Engineer: The target is an antibiotic biosynthesis monooxygenase family protein from Sphingomonadales, possibly just one domain of it: MIIRIFRACIKIGLEDEFEEKYRTVSVPFMESCQGMESVSIGRPTQWTPDDYVMVSEWTSLQALQDALGSAWHEAHIPAGMEHLIASCAVEHFERM

The starting binder is an antibody Fv: VH: EVQLVESGGGLVQPGGSLRLSCAASGFTFRKQAMSWVRQAPGKGPEWVANIFPDPEYIHYVDSVKGRFTISRDNAKNSLYLQMNSLRAEDTAVYYCARVHMFFMKLEYWGQGTLVTVSS VL: DIQMTQSPSSLSASVGDRVTVTCRASEFIDYSLNWYQQKPGKAPKVLIYAAKYLASGVPSRFSGSGSGTDFTLTISSLQPEDFATYYCQQSGKFKLTFGQGTKLEIK

Here is the predicted structure of the unmutated complex.
Amino acid sequence: MIIRIFRACIKIGLEDEFEEKYRTVSVPFMESCQGMESVSIGRPTQWTPDDYVMVSEWTSLQALQDALGSAWHEAHIPAGMEHLIASCAVEHFERM
Amino acid sequence: EVQLVESGGGLVQPGGSLRLSCAASGFTFRKQAMSWVRQAPGKGPEWVANIFPDPEYIHYVDSVKGRFTISRDNAKNSLYLQMNSLRAEDTAVYYCARVHMFFMKLEYWGQGTLVTVSS
Amino acid sequence: DIQMTQSPSSLSASVGDRVTVTCRASEFIDYSLNWYQQKPGKAPKVLIYAAKYLASGVPSRFSGSGSGTDFTLTISSLQPEDFATYYCQQSGKFKLTFGQGTKLEIK
């Protein structure tokens, strides 16, 4: 079981478009992937004021690699959303 | 295994209509983005249209807007292209393709169906 | 729309040669560029996605590089099965565009 945490800082003024596409493009992509168990998205809070998050859980590393290929370990942005992002990062953990 | 099988091509006169079909199998069709891509004889591929799992995300190449309609029937695992007001420049092999929504790569293609628009 | 210009339009090469094909986008697309191979009578097949990643089952003699607007496909040691037409395709927008192609022929 792999936990994938993606975080992104959005360009000022583009947050509404990002939130719409996050919900209508990014989440449906994740839901289309074999072996993707769950996905949740989050917006900034007063404690984390700059970043959006996507947390996904995968049955295996192979399932994640089947979905994203050899790019799985890098913080890539879905096509058509790259212009919205100021910066991003991704991390992977084994679920205890 | 992923399979895409196009049908409905043929010879048609300018101004005529055709409806192309693509039968899909080997994956959860309703969750995948799909596309039509055409290739005129001796030319490179030209993307025609895509349809995402959310129906409000449909896009067309400008040359077919108002004439072509992409649609899907998730119960039948089928993709369609209704082509009206056909022109000679629409002559091509038409491919059905499954789109990887993250990289927008066309990862699976059918065999294609030939559409010939000629007087 | 984003225009994709490939160079050269065709080239002749021998088995074992190193071959380079270039692709230029009319506007910045970062790394959102895919490469395809097409053999006569067949549908195109994806080789490289996101500028540099090999698609599944693609031999390691293929590589991609570039970002922004200028991209390169390289075959390090040409094999007989590599004679085909190669296309780039931008994925920076939902409206996709392909280059006009580079035909790779036996010398």

Where does it sit?

Analyst: On a helical stretch that includes T24, V25, P28, F29 and S32, and on the region from A67 to H83, which is mostly loop. The prefixes H: and L: mark the antibody's heavy and light chains, each numbered sequentially, and target residues have no prefix. Every structure here is computed, and gains and losses reflect predictions about the interface, not measured affinities.

Engineer: Take H:M104V/L:Y31N. H:M104 in CDR-H3 rests against A79, while L:Y31 in CDR-L1 lies on H76 and hydrogen-bonds to the I77 backbone. What happens?

Analyst: A large predicted loss. The mutant cannot be placed reliably on the target, so there are no new contacts to read. Both side chains get shorter and may no longer reach the loop, but their effects can't be separated.

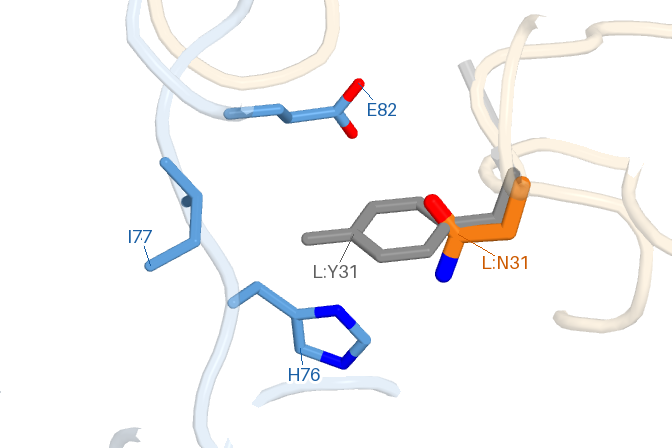
L:Y31N near target H76, I77 and E82, with the old side chain in gray, the new one in orange and target residues in blue, as in all the close-ups. Throughout, dashed lines are the polar contacts of just the one model drawn; some don't hold up in repeat predictions, and the text doesn't count them.

Engineer: What about H:K31H? That CDR-H1 lysine lies against S32.

Analyst: It gives a predicted loss. Histidine still touches S32, so the contacts don't explain the result.

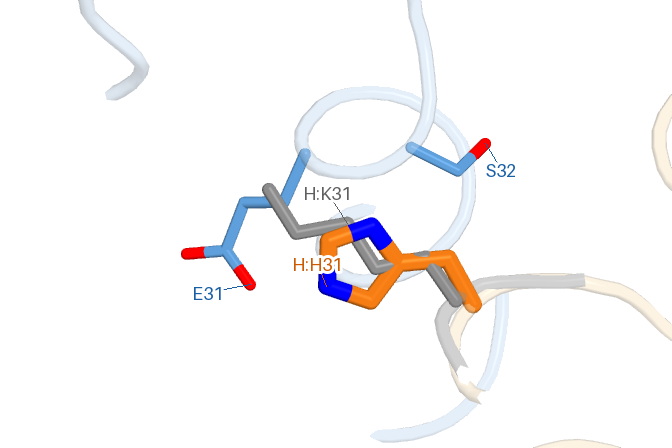
H:K31H beside target E31 and S32.

Engineer: In H:H100K/L:Y49R, the CDR-H3 histidine sits against F29 and hydrogen-bonds to the A67 backbone. The framework tyrosine bonds to the backbone of L68 and S70. How does that pair fare?

Analyst: The predicted loss is large, and no trustworthy pose emerges. Long, flexible, charged side chains may be poor substitutes for rings that hold their polar groups in place, though either replacement could be responsible.

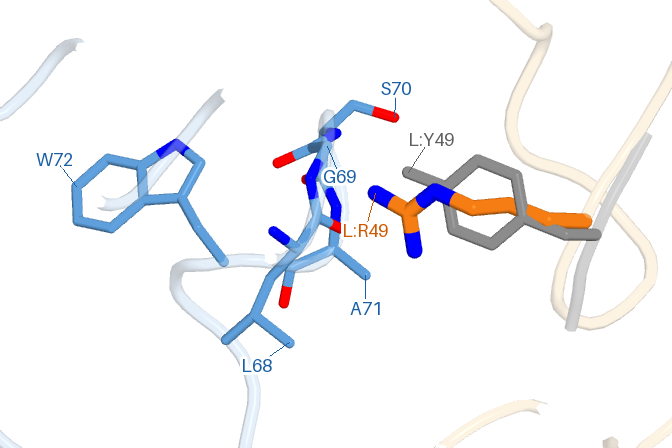
L:Y49R near target L68, G69, S70, A71 and W72, with the mutant laid onto the earlier design's pose.

Engineer: H:Y57 in CDR-H2 only grazes T24. What does H:Y57K do?

Analyst: That comes out as a predicted loss. Lysine also just brushes T24. Elsewhere the light chain picks up contacts with S70, E74 and E82, while H:F103 leaves A71, L:Y53 leaves S70 and L:F94 leaves V25. A charged tip may suit this face of the helix poorly.

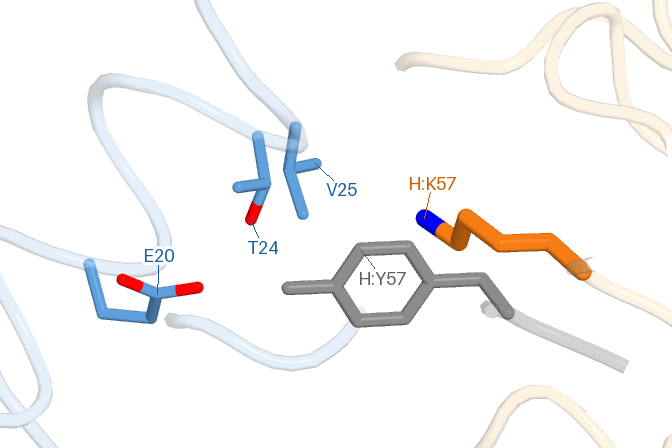
H:Y57K with target E20, T24 and V25.

Engineer: And H:Y57I, replacing the same tyrosine at the edge of T24?

Analyst: A predicted gain, so this mutant becomes the parent sequence. Isoleucine settles against T24. The likely benefit is firmer nonpolar contact with the helix, where threonine offers a methyl group.

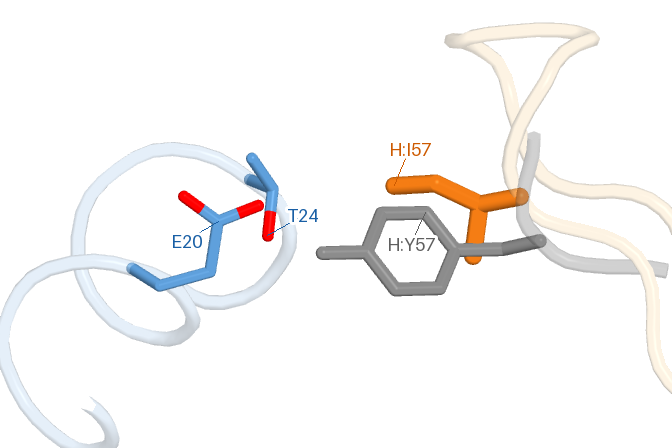
H:Y57I with target E20 and T24.

Engineer: Consider H:F102L/L:K93R. H:F102 in CDR-H3 nestles among F29, L68, H76, I77 and P78, and its backbone bonds to that of A79. L:K93 in CDR-L3 has no lasting contact.

Analyst: The pair brings a predicted loss. Leucine gives up L68 and the A79 bond, and arginine only skims G80. H:F103 gains contact with H76, but L:Y53 loses its hydrogen bond there. I suspect leucine underfills a largely nonpolar pocket, although this mutant doesn't isolate it.

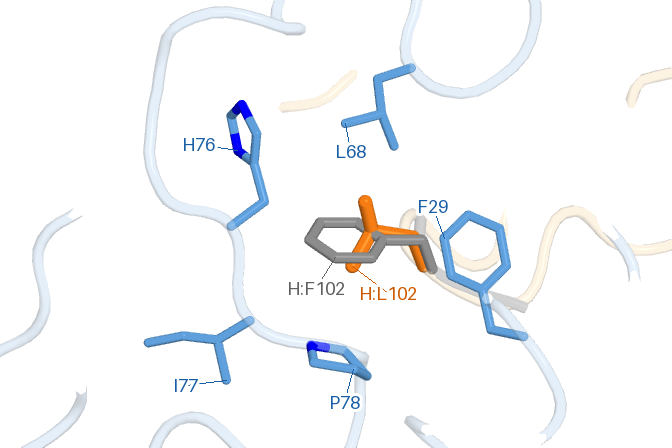
H:F102L among target F29, L68, H76, I77 and P78.

Engineer: L:Y53 in CDR-L2 lies across S70, A71 and H76, with hydrogen bonds to E74 and H76. How does L:Y53T compare?

Analyst: The prediction is a loss. Threonine hardly reaches S70 and A71, and the bonds to E74 and H76 disappear. L:Y49 also loses its bonds to the target backbone, and H:F102 its contact with I77. A hydroxyl alone seems insufficient without the ring to carry it out to the loop.

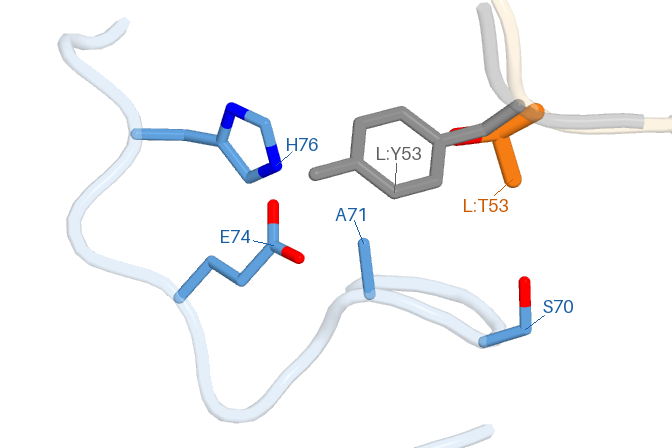
L:Y53T facing target S70, A71, E74 and H76.

Engineer: What of H:F102V alone, replacing the ring that sits between F29, L68 and the H76 to P78 stretch?

Analyst: Here the predicted loss is large. Valine keeps F29, H76, P78 and the A79 backbone bond, but misses L68 and I77. H:F103 again meets H76, while the L:K52 salt bridge to E74 and the L:Y53 bond to H76 go. Both smaller side chains tried here lose L68, which suggests the pocket needs phenylalanine's bulk.

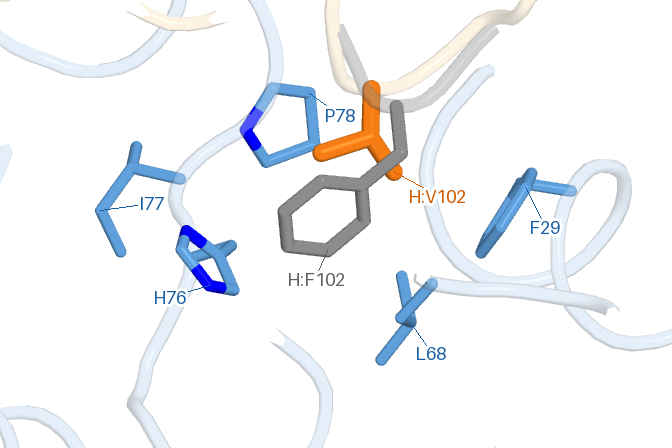
H:F102V among target F29, L68, H76, I77 and P78.

Engineer: Now H:Q32H/L:K93R. The CDR-H1 glutamine hydrogen-bonds to the S32 backbone, and the lysine has no stable partner.

Analyst: Together they yield a predicted gain, and both enter the parent sequence. Histidine touches S32 only lightly, while arginine lies against H83. H:P53 gains contact with P28, and H:F102 loses I77. Arginine's flat guanidinium group may suit a histidine ring, but neither replacement can take the credit alone.

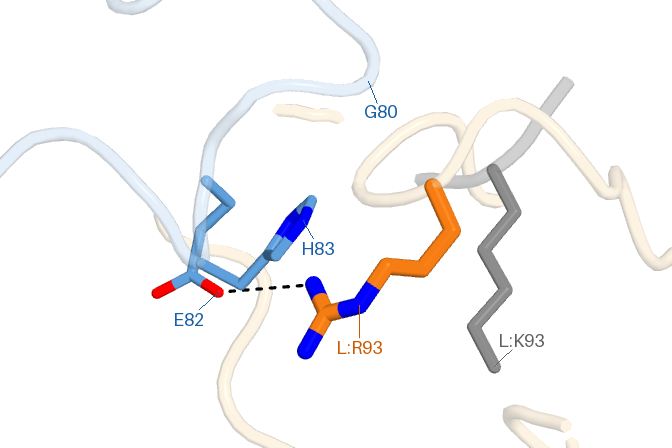
L:K93R near target G80, E82 and H83.

Engineer: H:I57Y/L:S91V restores the tyrosine where isoleucine rests on T24. It also changes a CDR-L3 serine whose backbone bonds to that of G80. What is the result?

Analyst: A predicted gain, making this the new parent sequence. Tyrosine now spreads over K21, T24 and V25, and valine fits against A79 and G80. H:M101 also reaches P28, L:S32 reaches A79 and L:F94 reaches M81.

Isoleucine beats tyrosine earlier, when the ring scarcely meets the helix, so the value of that position seems to depend on its surroundings. Valine may help seat the antibody against the small loop residues, but it isn't tested separately.

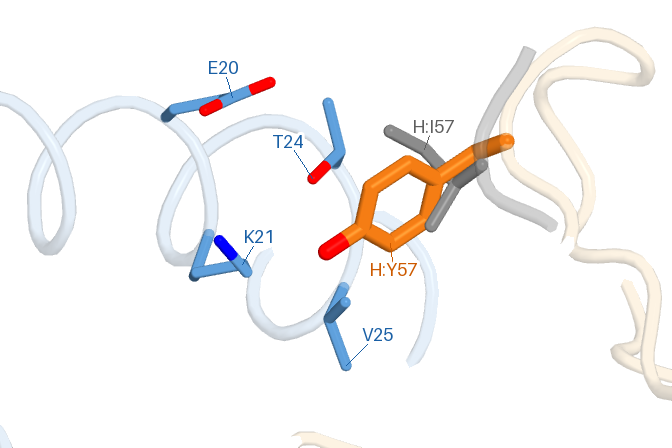
H:I57Y with target E20, K21, T24 and V25.

Engineer: In this parent sequence, L:Y31 only brushes H76. What does L:Y31F change?

Analyst: The prediction is essentially level, and the tyrosine stays. Phenylalanine makes the same faint contact, so the hydroxyl appears to add little in this pose.

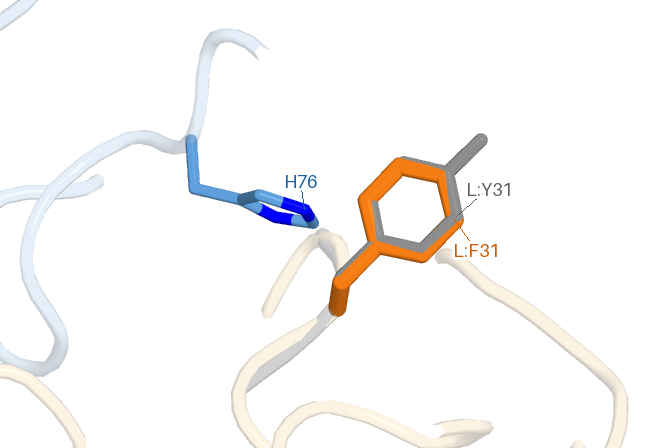
L:Y31F beside target H76.

Engineer: How about L:I29N/L:Y49I? The CDR-L1 isoleucine grazes E82, and the tyrosine still bonds to the L68 and S70 backbone.

Analyst: That means a large predicted loss. Neither new residue keeps a steady contact, H:M101 loses P28, and L:V91 loses G80. Isoleucine has no hydroxyl to make the tyrosine's bonds, and asparagine may disturb CDR-L1, where position 29 usually points inward. Both mutants that replace L:Y49 fare badly, but each carries another change.

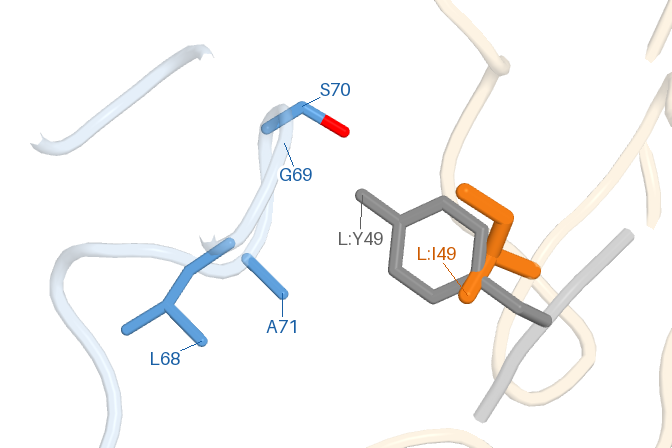
L:Y49I facing target L68, G69, S70 and A71.

Engineer: L:Y53F/L:R93K alters the tyrosine that covers S70, A71 and H76 and bonds to E74 and H76. It also alters the arginine, which now both lies on H83 and hydrogen-bonds to it.

Analyst: The outcome is a predicted loss. Phenylalanine and lysine keep the packing, but the hydrogen bonds vanish at both positions. H:F102 regains I77, and L:V91 loses G80. The missing bonds are the probable cause, though I can't apportion it. Taken with L:Y53T, this suggests that position uses both ring and hydroxyl.

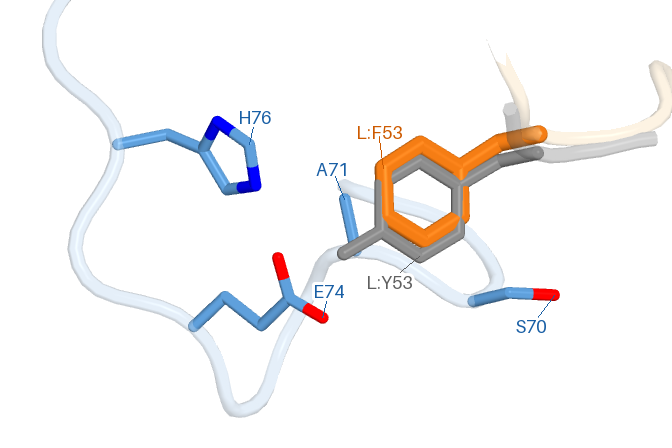
L:Y53F facing target S70, A71, E74 and H76.

Engineer: In L:I29G/L:D30S, both original residues lightly touch E82, and the aspartate also skims I77. How does that go?

Analyst: A large loss is predicted. Glycine still grazes E82, and the new serine hydrogen-bonds to it. L:F28 gains E82, L:Y31 gains H76 and H:F102 gains I77. However, L:S32 loses its E82 bond and its A79 contact, and H:M101 loses P28. Glycine may loosen CDR-L1 by removing an inward-facing anchor, which would fit the mutant with asparagine there, though neither isolates the position.

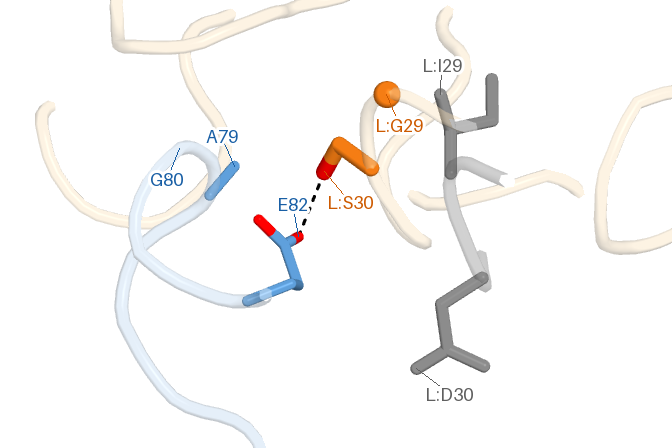
L:I29G/L:D30S near target A79, G80 and E82, with the old binder laid onto the new pose.

Engineer: And L:R93S/L:F94W? The arginine holds H83, and the CDR-L3 phenylalanine sits among K21, V25, G80 and M81.

Analyst: This produces a large predicted loss. Serine has no lasting contact. Tryptophan keeps K21 and V25 and bonds to the A79 backbone, but loses G80 and M81. H:Y57 trades K21 for contact with E20 and hydrogen bonds to E20 and T24, while H:P53 and H:M101 both leave P28. The larger ring may shift the antibody, the lost hold on H83 may matter, or both.

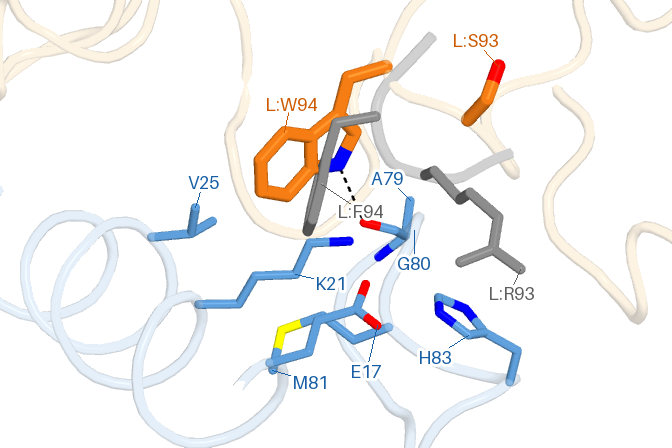
L:R93S/L:F94W with target E17, K21, V25, A79, G80, M81 and H83.

Engineer: Which design comes out best overall?

Analyst: The one carrying H:Q32H/L:S91V/L:K93R, with H:Y57 back as it starts. It shows a large predicted gain over the starting antibody, and its interface is modelled with confidence.

Its sequence is: VH: EVQLVESGGGLVQPGGSLRLSCAASGFTFRKHAMSWVRQAPGKGPEWVANIFPDPEYIHYVDSVKGRFTISRDNAKNSLYLQMNSLRAEDTAVYYCARVHMFFMKLEYWGQGTLVTVSS VL: DIQMTQSPSSLSASVGDRVTVTCRASEFIDYSLNWYQQKPGKAPKVLIYAAKYLASGVPSRFSGSGSGTDFTLTISSLQPEDFATYYCQQVGRFKLTFGQGTKLEIK

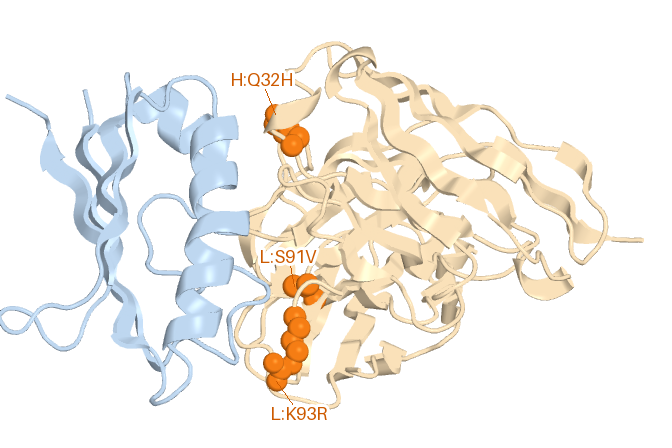
The whole final complex, with the target in pale blue, the binder in pale orange and side chains that differ from the start as orange spheres.

Engineer: So what does this target want from a binder?

Analyst: The predictions favor a nonpolar CDR-H3 centered on H:F102, whose ring fills the pocket formed by F29, L68, H76 and P78. Beside it, they favor L:Y53, with a ring to cover the loop and a hydroxyl for E74 and H76. Single replacements support both. H:57 does best with an uncharged side chain that packs against the helix, isoleucine or tyrosine depending on context, and H:31 prefers lysine to histidine.

Paired replacements give weaker evidence for keeping H:H100 and L:Y49 bonded to the target backbone, L:V91 against A79 and G80, L:R93 on H83, and L:F94 between helix and loop. L:31 accepts tyrosine or phenylalanine.

The predictions argue against shrinking H:F102 or L:Y53, putting lysine at H:57 and, less certainly, stripping L:I29 of its nonpolar bulk. They also give no reason to chase a new hydrogen bond at the expense of established packing.